The target was a deaminase from Bacillales, and the sequence used here may be one domain of a longer protein. Deaminases are enzymes that remove an amino group from their substrates.

Target sequence: MDICAKLQVKAVIVKDNQVIAEGTNSPIDPCDGNCEVNKACIKTIHAENQALMLCARKGVSTDGAECWVTHLPCPDCTKNLNQAGIKRIYYMNEYPHRYENNFSDGMELMKI

The binder was a nanobody of 118 residues, numbered here straight along the chain rather than by an antibody scheme.

Starting binder sequence: QVQLQESGGGLVQAGGSLRLSCAASGTSVITHDSGWYRQAPGKEREFVATITGGGRIDYADSVKGRFTISRDNAKNTVYLQMNSLKPEDTAVYYCAVRDLLLGPELYWGQGTQVTVSS

Predicted complex (target, then binder):
Amino acid sequence: MDICAKLQVKAVIVKDNQVIAEGTNSPIDPCDGNCEVNKACIKTIHAENQALMLCARKGVSTDGAECWVTHLPCPDCTKNLNQAGIKRIYYMNEYPHRYENNFSDGMELMKI
Amino acid sequence: QVQLQESGGGLVQAGGSLRLSCAASGTSVITHDSGWYRQAPGKEREFVATITGGGRIDYADSVKGRFTISRDNAKNTVYLQMNSLKPEDTAVYYCAVRDLLLGPELYWGQGTQVTVSS
């Protein structure tokens, strides 16, 4: 699990040809350095989820939207994007230790 | 590698129109803040127009009402429609983008010459 928290990841949610939210992996509170569990910071929100939560706070629906992201989402982020109604994920980079994404559960996954 | 290619410049009479294009490769304009800048001989480069990833548009006062910036995501291209051109609009026009995924740095095209004769 060498993952989202240690890479600089950015995500944007696009709907109707416009960016409706941006996210960056970041701590949800100031981190005192004692937040690691299994070599990952438990206080860090993934970029994809931060962007989704911003839409939730703004009252903007993500149903039918797409997600553009710097790195292939982890399985948990992928599930959240699916459940938020995202139809397509564009990503720039692979992670070396992630499976080829077998998620075909209603979302297109496209490398850019 | 992000690359930007401007086209559509040329010589035009005052009162005429030109449409500049900025075609992007290695990136998608849908996630960009994009803009046009210009530089006349002996002058500093100046802002002309921007369109953000969220669709917000801004213009320099000197071009408001005459120039229109737009974006065609399917063609991966940003446009500048220039109407009612004046000799003062003569300059090299540059496309510039900031990719929201890659960071704060601007990437620039090589520029296209616009010359407005009286």
């Amino acid at each position: 699990m060498d993952i989202c928290a240690k890479l600089q990841v950015k995500a944007v949610i696009v709907k109707d040809n416009q960016v409706i939210a941006e996210g960056t992996n970041s701590p949800i509170d100031p981190c005192d350095g004692n937040c690691e569990v299994n070599k990952a910071c438990i206080k860090t929100i993934h970029a994809e989820n931060q962007a989704l939560m911003l839409c939730a706070r703004k009252g903007v629906s993500t149903d039918g939207a797409e997600c553009w992201v710097t790195h292939l989402p982890c399985p948990d982020c992928t599930k959240n994007l699916n459940q938020a109604g995202i139809k397509r994920i564009y990503y720039m980079n692979e992670y070396p230790h992630r499976y080829e994404n077998n998620f075909s559960d209603g979302m297109e996954l496209m490398k850019i | 590698q992000v690359q930007l290619q401007e086209s559509g410049g040329g010589l035009v009479q005052a009162g005429g129109s030109l449409r500049l294009s900025c075609a992007a490769s290695g990136t998608s304009v849908i996630t960009h803040d994009s803009g046009w800048y210009r530089q006349a001989p002996g002058k500093e480069r100046e802002f002309v127009a921007t369109i953000t990833g969220g669709g917000r548009i801004d213009y320099a006062d000197s071009v408001k009402g005459r120039f229109t910036i737009s974006r065609d995501n399917a063609k991966n291209t940003v446009y500048l429609q220039m109407n009612s051109l004046k000799p003062e609009d003569t300059a090299v026009y540059y496309c510039a983008v900031r990719d929201l995924l890659l960071g704060p740095e601007l990437y620039w095209g090589q520029g296209t010459q616009v010359t407005v004769s009286s």

Everything said here about structure and binding came from computation; nothing was measured at the bench.

In its modelled pose, the starting design sat on a mostly nonpolar patch of the target, built from strand residues Lys10, Ala11, Val12, Val14, Val19, Glu22 and Trp68, with Asn17, Thr70 and Met92 contributing from loops. Three CDR1 residues of the binder, Ser28, Ile30 and Thr31, all lay against the target's Trp68. Ile30 also reached Val14 and Asn17, and Thr31 also reached Val12. In CDR2, the backbone of Gly53 hydrogen-bonded to the backbone of the target's Val19. Two framework side chains, Arg71 and Asn73, hydrogen-bonded to the backbone of the target's Asn17.

CDR3 supplied a run of three leucines. Leu100 packed against Val12, Val19 and Glu22. Leu101 had the widest reach, touching Lys10, Ala11, Val12, Trp68, Thr70 and Met92. Leu102 rested on Met92 alone. This was the first parent sequence, and each design below was compared with the parent sequence of its moment.

## Design 1: Ser28→Asn, Gly55→Tyr, Leu101→Ile

This design changed all three CDRs at once. In the parent sequence, Ser28 in CDR1 sat against the target's Trp68, Gly55 in CDR2 came only marginally near Gln18, and Leu101 in CDR3 covered the broad patch from Lys10 to Met92.

Introducing Ser28→Asn, Gly55→Tyr and Leu101→Ile into the binder was predicted to decrease its affinity for the target by a large margin, so the parent sequence was kept. The model could not settle on a placement for the new binder, which left no new contacts to read. Tyrosine is far bulkier than glycine, and isoleucine is shaped differently from leucine, but the three mutations came together and the fault cannot be assigned to any one of them.

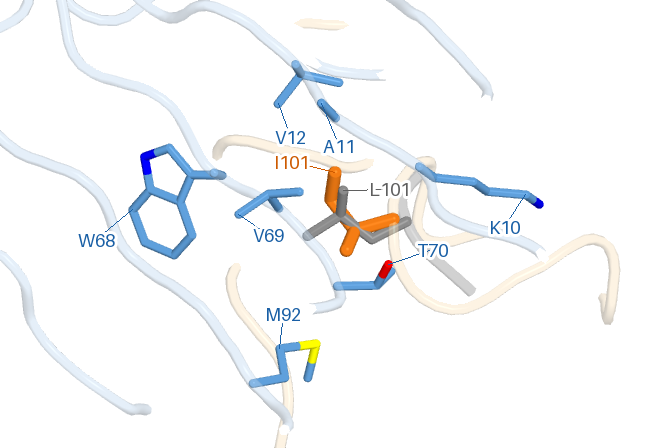
Leu101→Ile in close-up, with the old side chain in gray, the new one in orange, and the target's Lys10, Ala11, Val12, Trp68, Val69, Thr70 and Met92 in blue. These views use one predicted model apiece and draw its polar contacts as dashes; the text goes by what most predictions agree on, which may be fewer bonds.

## Design 2: Ile30→Val

Ile30 sat in the middle of CDR1, its side chain against the target's Val14, Asn17 and Trp68. Valine is also nonpolar but one carbon smaller.

My guess, going by the model, is that Ile30→Val weakens binding in this parent sequence, and strongly; the parent sequence was kept. Again no reliable pose emerged. So small a change in a side chain that stayed nonpolar does not obviously account for so large a predicted loss, and the contacts offer no explanation.

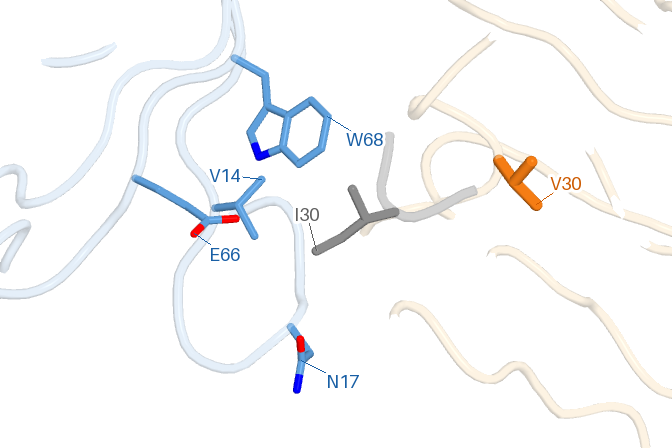
Ile30→Val, with the variant laid onto the earlier design's pose, near the target's Val14, Asn17, Glu66 and Trp68.

## Design 3: Gly103→Ala

Gly103 lay in CDR3, just past the three leucines, and made only glancing contact with the target's Lys10. Alanine adds a single methyl group.

Under Gly103→Ala, predicted affinity for the target went down plainly, and the parent sequence stayed in place. The binder had no dependable placement in the model. Since glycine had so little contact to lose, the interface does not explain the drop. One possible inference is that even a methyl group was too much bulk at this point in the loop.

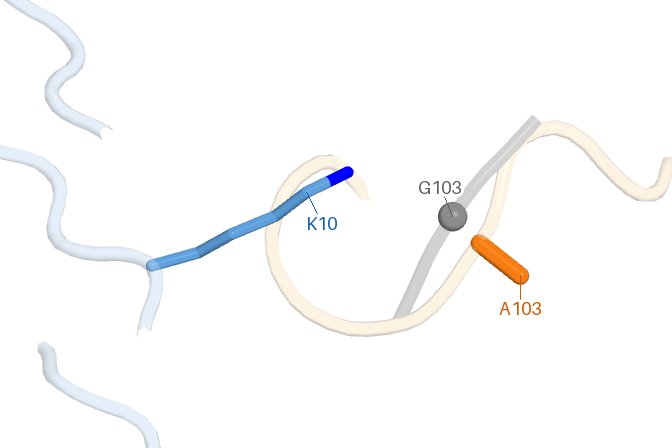
Gly103→Ala in close-up, beside the target's Lys10.

## Design 4: Gly53→Trp

Gly53 in CDR2 contributed through its backbone, which hydrogen-bonded to the backbone of the target's Val19. Tryptophan put the largest natural side chain where there had been none.

Here's what Gly53→Trp did to this binder in the predictions: it lowered affinity greatly, and the parent sequence was unchanged. No trustworthy pose came back, so it is unknown whether the backbone hydrogen bond could still form. The likely reason is size, with a large aromatic ring crowding a spot where the binder's backbone lay close to the target.

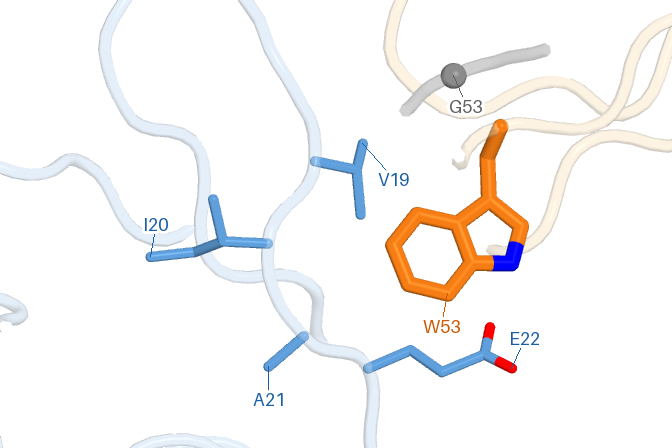
Gly53→Trp in close-up, with the target's Val19, Ile20, Ala21 and Glu22.

## Design 5: Ile30→Leu

This design returned to Ile30, still packed on the target's Val14, Asn17 and Trp68. Leucine has the same number of carbons as isoleucine and is just as nonpolar, but it branches at a different point.

Introducing Ile30→Leu into the binder was predicted to decrease its affinity for the target by a wide margin, and the parent sequence was retained. The model found no convincing position for it. Neither bulk nor polarity had changed much, so if the side chain was the cause, its shape is the remaining candidate; no contact in the model confirms that.

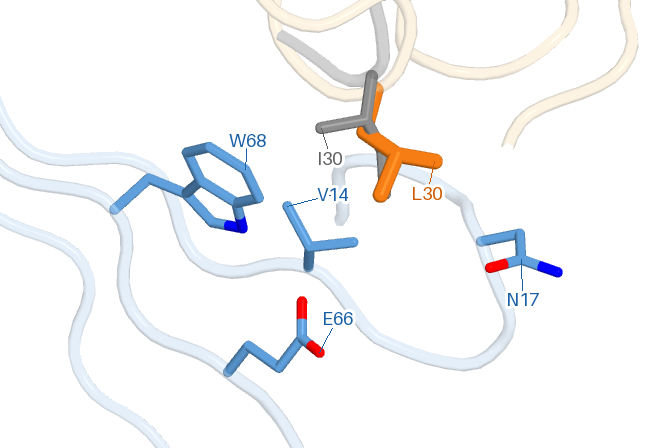
Ile30→Leu in close-up, with the target's Val14, Asn17, Glu66 and Trp68.

## Design 6: Leu101→Asn

Leu101, near the middle of CDR3, touched more of the target than any other binder residue: Lys10, Ala11, Val12, Trp68, Thr70 and Met92. Asparagine is similar in size but carries a polar amide.

My guess from the predictions is that Leu101→Asn weakens binding severely, and the parent sequence was carried on. The complex had no well-defined pose. The probable reason is polarity: an amide is a poor replacement for a greasy side chain among Ala11, Val12, Trp68 and Met92.

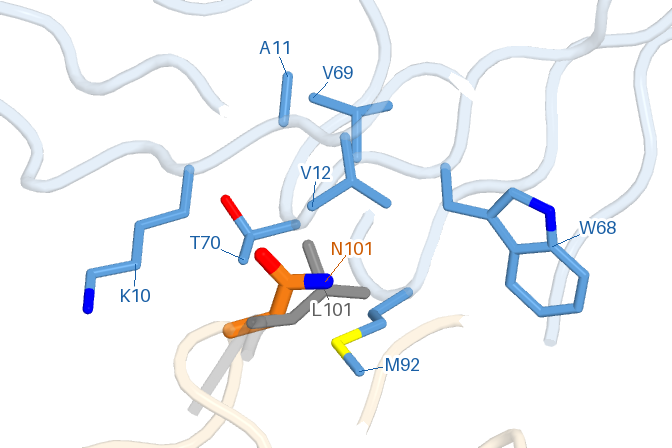
Leu101→Asn, with the variant laid onto the earlier design's pose, among the target's Lys10, Ala11, Val12, Trp68, Val69, Thr70 and Met92.

## Design 7: Ile30→Ser, Gly53→Phe, Leu100→Asp

Each of these three positions touched the target in the parent sequence. Ile30 packed on Val14, Asn17 and Trp68; Gly53 made its backbone hydrogen bond to Val19; and Leu100 in CDR3 packed on Val12, Val19 and Glu22.

Under Ile30→Ser, Gly53→Phe and Leu100→Asp, predicted affinity for the target went down sharply, and the parent sequence remained. The model gave no stable arrangement. Two nonpolar side chains had become polar or charged and a bulky ring had replaced a glycine, any of which could plausibly hurt, but this design cannot separate them.

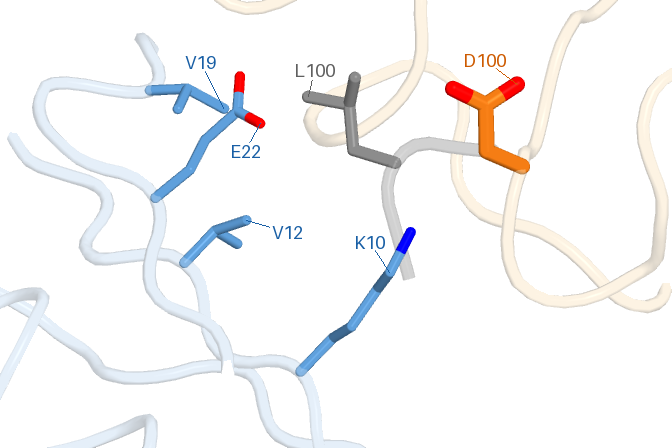
Leu100→Asp, with the variant laid onto the earlier design's pose, near the target's Lys10, Val12, Val19 and Glu22.

## Design 8: Ile30→Gly

Ile30 was again the position under test, with its contacts to the target's Val14, Asn17 and Trp68. Glycine removes the side chain altogether.

Here's what Ile30→Gly did to this binder by computation: it lowered affinity by a large amount, leaving the parent sequence as it was. No pose could be relied on. The simplest inference is that the nonpolar bulk filling this part of the interface was gone, with nothing to take its place.

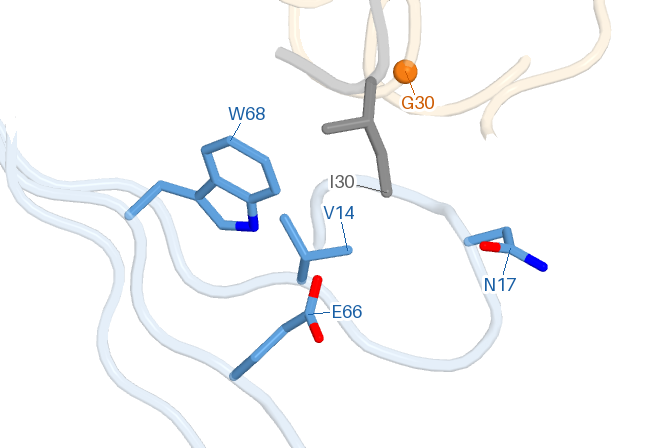
Ile30→Gly, with the variant laid onto the earlier design's pose, near the target's Val14, Asn17, Glu66 and Trp68.

## Design 9: Thr31→Ile

Thr31, next to Ile30 in CDR1, packed on the target's Val12 and Trp68. Isoleucine exchanges threonine's hydroxyl for more hydrocarbon.

Introducing Thr31→Ile into the binder was predicted to increase its affinity for the target by a large margin, and this design became the new parent sequence. Ile31 touched the same two residues, Val12 and Trp68. Elsewhere, Leu101 picked up Val69 but let go of Ala11 and Val12, and Arg71 lost its hydrogen bond to Asn17. The gain therefore did not come from a longer list of contacts. It more likely reflects a larger, fully nonpolar side chain suiting a valine and a tryptophan better than threonine did.

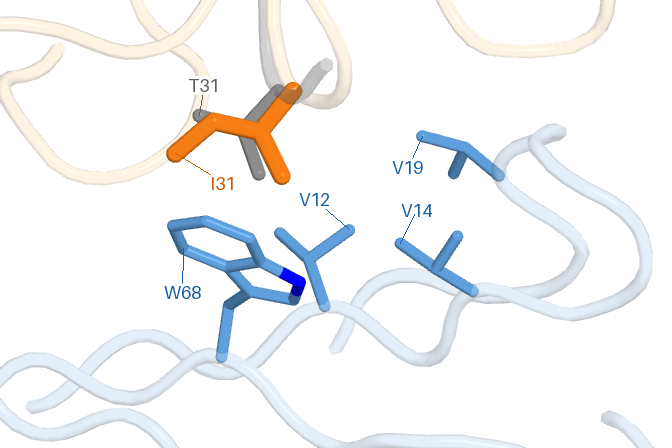
Thr31→Ile in close-up, with the target's Val12, Val14, Val19 and Trp68.

## Design 10: Ile30→Val

This was the mutation of Design 2, now made beside Ile31. Ile30 still packed on the target's Val14, Asn17 and Trp68.

My guess, on the model's evidence, is that Ile30→Val leaves binding unchanged in this background. The parent sequence kept its isoleucine. Val30 held on to Asn17 and Trp68 but no longer reached Val14, as might be expected of a smaller side chain. The same mutation had looked very damaging before Ile31 was present; perhaps the added nonpolar surface next door made the loss affordable.

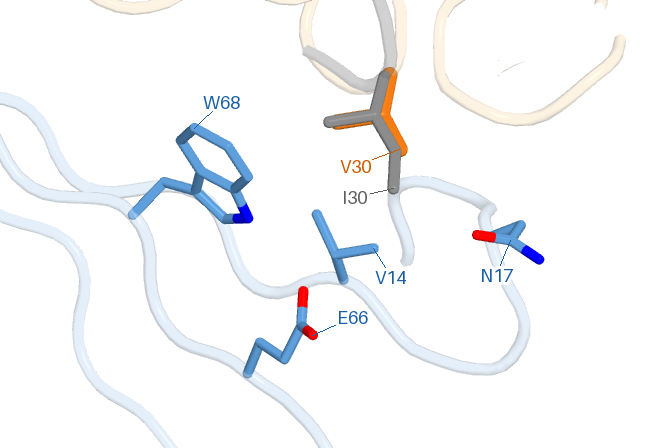
Ile30→Val in close-up, with the target's Val14, Asn17, Glu66 and Trp68.

## Design 11: Gly53→Ala

Gly53 in CDR2 still made its backbone hydrogen bond to the target's Val19. Alanine offers the smallest side chain that could be added there.

Under Gly53→Ala, predicted affinity for the target held steady, and the parent sequence retained glycine. Ala53 kept the backbone hydrogen bond, and its methyl group also packed on Val19. The likely reading is that a methyl group was small enough to fit, though its extra contact was worth little by itself.

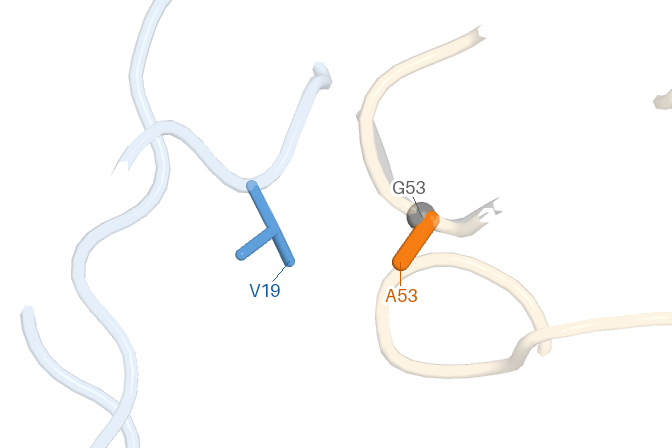
Gly53→Ala in close-up, beside the target's Val19.

## Design 12: Leu101→Gln

In this parent sequence, Leu101 of CDR3 packed on the target's Lys10, Trp68, Val69, Thr70 and Met92. Glutamine is a little longer than leucine and ends in a polar amide.

Here's what Leu101→Gln did to this binder in the model: it lowered affinity heavily, and the parent sequence was kept. The pose was too uncertain to interpret. As with asparagine at this position, the likely problem was a polar group placed on a largely nonpolar surface.

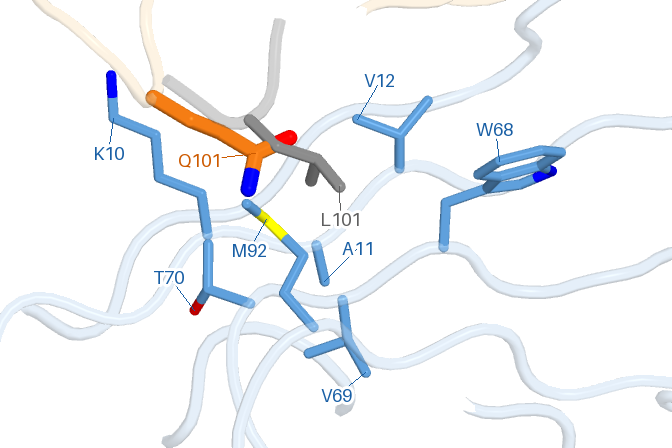
Leu101→Gln, with the variant laid onto the earlier design's pose, among the target's Lys10, Ala11, Val12, Trp68, Val69, Thr70 and Met92.

## Design 13: Ser28→Pro, Leu100→Val, Pro104→His

Ser28 in CDR1 packed on the target's Trp68, and Leu100 in CDR3 on Val12, Val19 and Glu22. Pro104, farther along CDR3, had no lasting contact with the target.

Introducing Ser28→Pro, Leu100→Val and Pro104→His into the binder was predicted to decrease its affinity for the target greatly, so the parent sequence did not change. The model placed the binder nowhere with confidence. Valine is smaller than leucine and may have filled its site less well, but with three mutations made together the cause stays open.

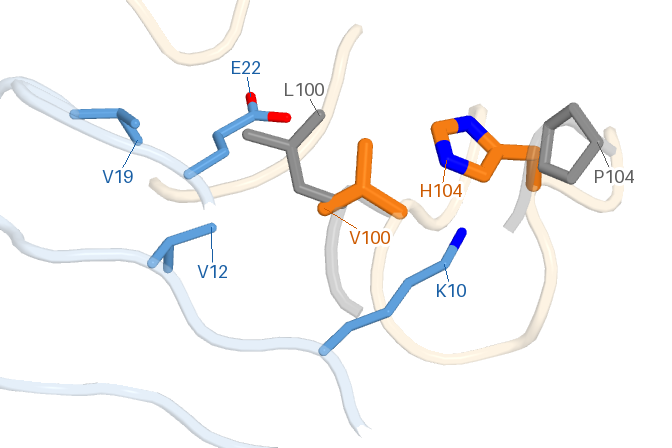
Leu100→Val and Pro104→His in close-up, with the target's Lys10, Val12, Val19 and Glu22.

## Design 14: Arg56→Ser

Arg56 lay in CDR2 and had no steady contact with the target. Serine is much shorter and carries no charge.

My guess from the computed result is that Arg56→Ser leaves binding unchanged, and the parent sequence kept its arginine. Ser56 made no steady contact either. The natural inference is that a side chain standing clear of the target could lose both size and charge at little cost.

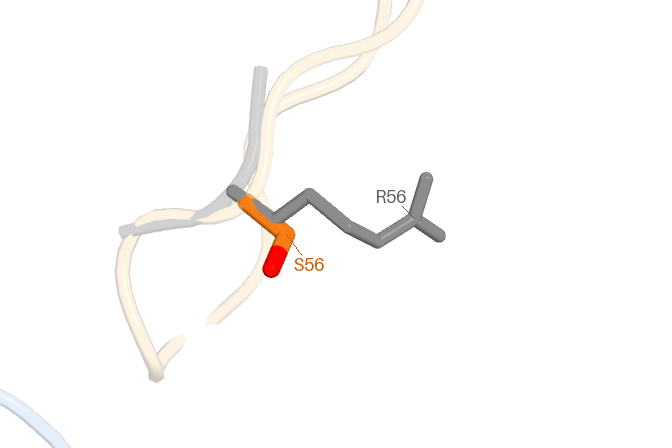
Arg56→Ser in close-up, where no target residue lies near enough to be drawn.

## Design 15: Ser28→Asn, His32→Ser, Gly53→Ala

Ser28 packed on the target's Trp68. His32, at the end of the same CDR1 stretch, had no steady contact with the target, and Gly53 in CDR2 made its backbone hydrogen bond to Val19.

Under Ser28→Asn, His32→Ser and Gly53→Ala, predicted affinity for the target went up plainly, and all three mutations entered the parent sequence. Asn28 stayed on Trp68, Ser32 remained clear of the target, and Ala53 kept the hydrogen bond while packing on Val19. Around them, Ile31 gained Val19, Leu101 regained Ala11, and the Arg71 hydrogen bond to Asn17 returned. Gly53→Ala alone had made no real difference in the same background, so the gain probably needed Asn28, Ser32 or the combination; which one is unresolved.

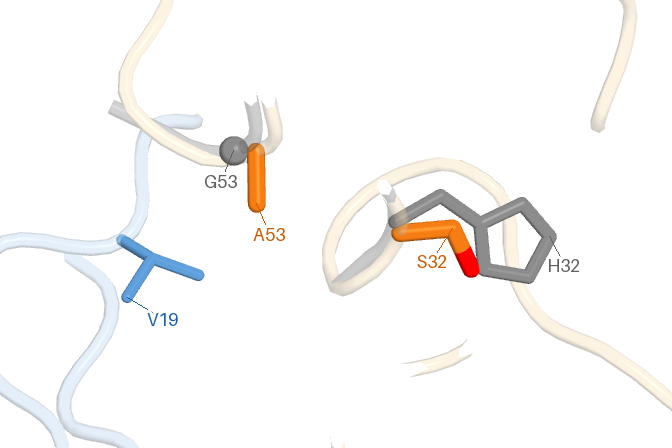
Gly53→Ala and His32→Ser in close-up, with the target's Val19.

## Design 16: Leu100→Asp

Leu100 in CDR3 packed on the target's Val12, Val19 and Glu22. Aspartate is smaller and negatively charged, and here it was tested alone.

Here's what Leu100→Asp did to this binder in the predictions: it lowered affinity by a wide margin, and the parent sequence stood. No firm pose resulted. The probable reason is charge, since a negative group was a poor match for two valines and for Glu22, which is itself negative.

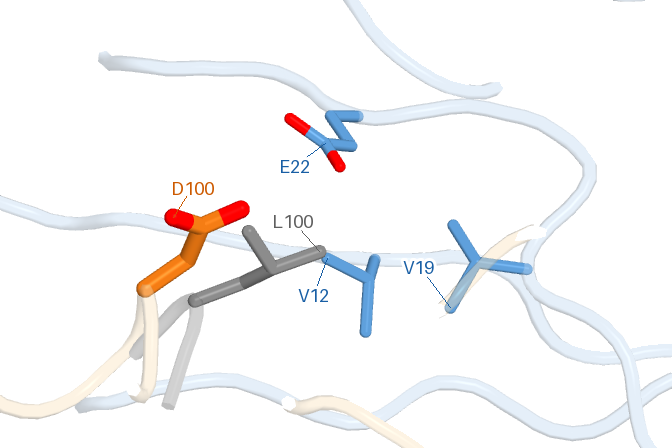
Leu100→Asp in close-up, with the target's Val12, Val19 and Glu22.

## Design 17: Ile30→Thr

Ile30 packed on the target's Val14, Asn17 and Trp68, now with Ile31 and the Design 15 mutations around it. Threonine is close to valine in size but carries a hydroxyl.

Introducing Ile30→Thr into the binder was predicted to decrease its affinity for the target greatly, and the parent sequence was retained. The model reached no clear pose. Valine had been tolerated once Ile31 was in place, so polarity, more than the small loss of size, is the likelier reason.

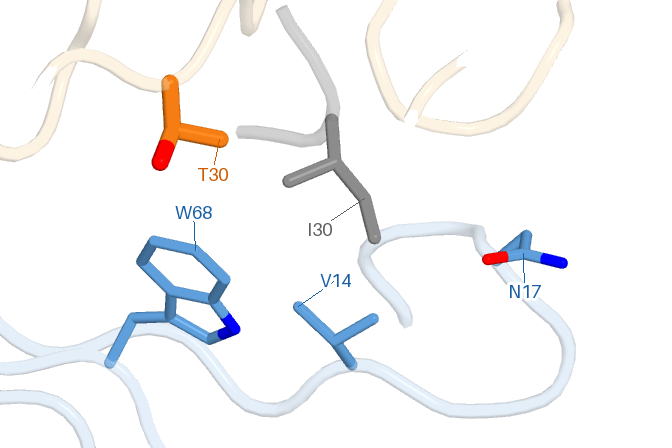
Ile30→Thr, with the variant laid onto the earlier design's pose, near the target's Val14, Asn17 and Trp68.

## Design 18: Asn28→Glu

Asn28 in CDR1 packed on the target's Trp68. Glutamate is slightly longer and swaps a neutral amide for a negative charge.

My guess, following the model, is that Asn28→Glu weakens binding strongly; the parent sequence kept asparagine. The binder shifted on the target, Glu28 had no steady contact, and the Arg71 hydrogen bond to Asn17 was lost. A charged group is likely to be less at ease than a neutral one against Trp68.

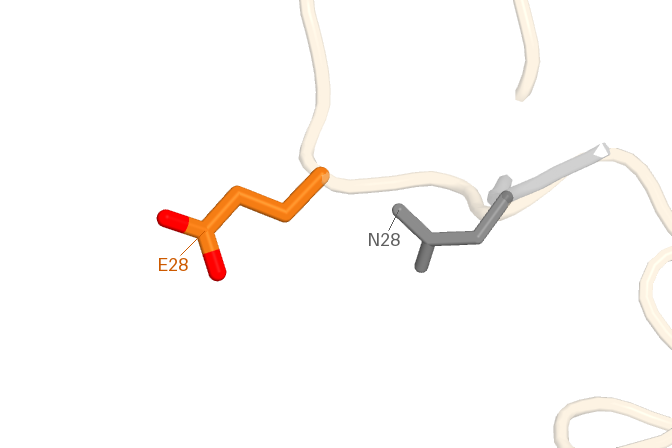
Asn28→Glu, with the old binder laid onto the new pose, where no target residue lies near enough to be drawn.

## The design that came through

The best prediction overall belonged to Design 15, which carried Ser28→Asn, Thr31→Ile, His32→Ser and Gly53→Ala relative to the start. Its predicted affinity was far better than the starting design's, though the model was only moderately confident in its interface.

Final binder sequence: QVQLQESGGGLVQAGGSLRLSCAASGTNVIISDSGWYRQAPGKEREFVATITAGGRIDYADSVKGRFTISRDNAKNTVYLQMNSLKPEDTAVYYCAVRDLLLGPELYWGQGTQVTVSS

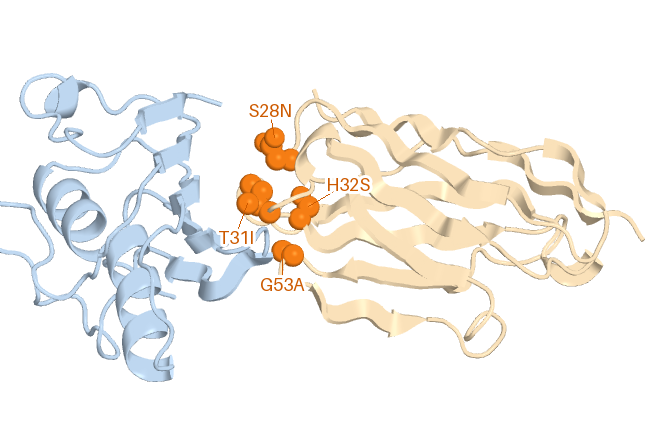
The whole final complex, with the target in pale blue, the binder in pale orange, and the side chains that differ from the start as orange spheres.

## What this target wants from a binder

The predictions favor a nonpolar binder surface over the target's Val12, Val14, Val19, Trp68 and Met92. Position 31 gave the clearest single gain, where isoleucine was preferred to threonine. Position 30 also wants a nonpolar side chain: isoleucine is the safest choice, valine looked acceptable only alongside Ile31, and threonine and glycine were both costly. Leucine failed there too, but it was tried only before Ile31 was present.

In CDR3, the predictions favor keeping Leu100 and Leu101. Aspartate at 100 and asparagine or glutamine at 101 were each heavily penalized alone. Valine at 100 and isoleucine at 101 appeared only in designs with other mutations, so those remain open. Leu102 was never varied. Gly103 is best left alone, even though its contacts do not show why.

Position 53 needs something small, so that the backbone can stay close to Val19. Alanine fitted, while tryptophan did badly, though in the earlier background. At position 28, a small neutral residue against Trp68 is favored and a negative charge is not; asparagine was part of a successful combination but was never isolated. The side chains of Arg71 and Asn73 are worth preserving for their predicted hydrogen bonds to the backbone of Asn17, although neither was mutated. Arg56 seems free to change, which makes it a reasonable place to adjust other properties of the binder.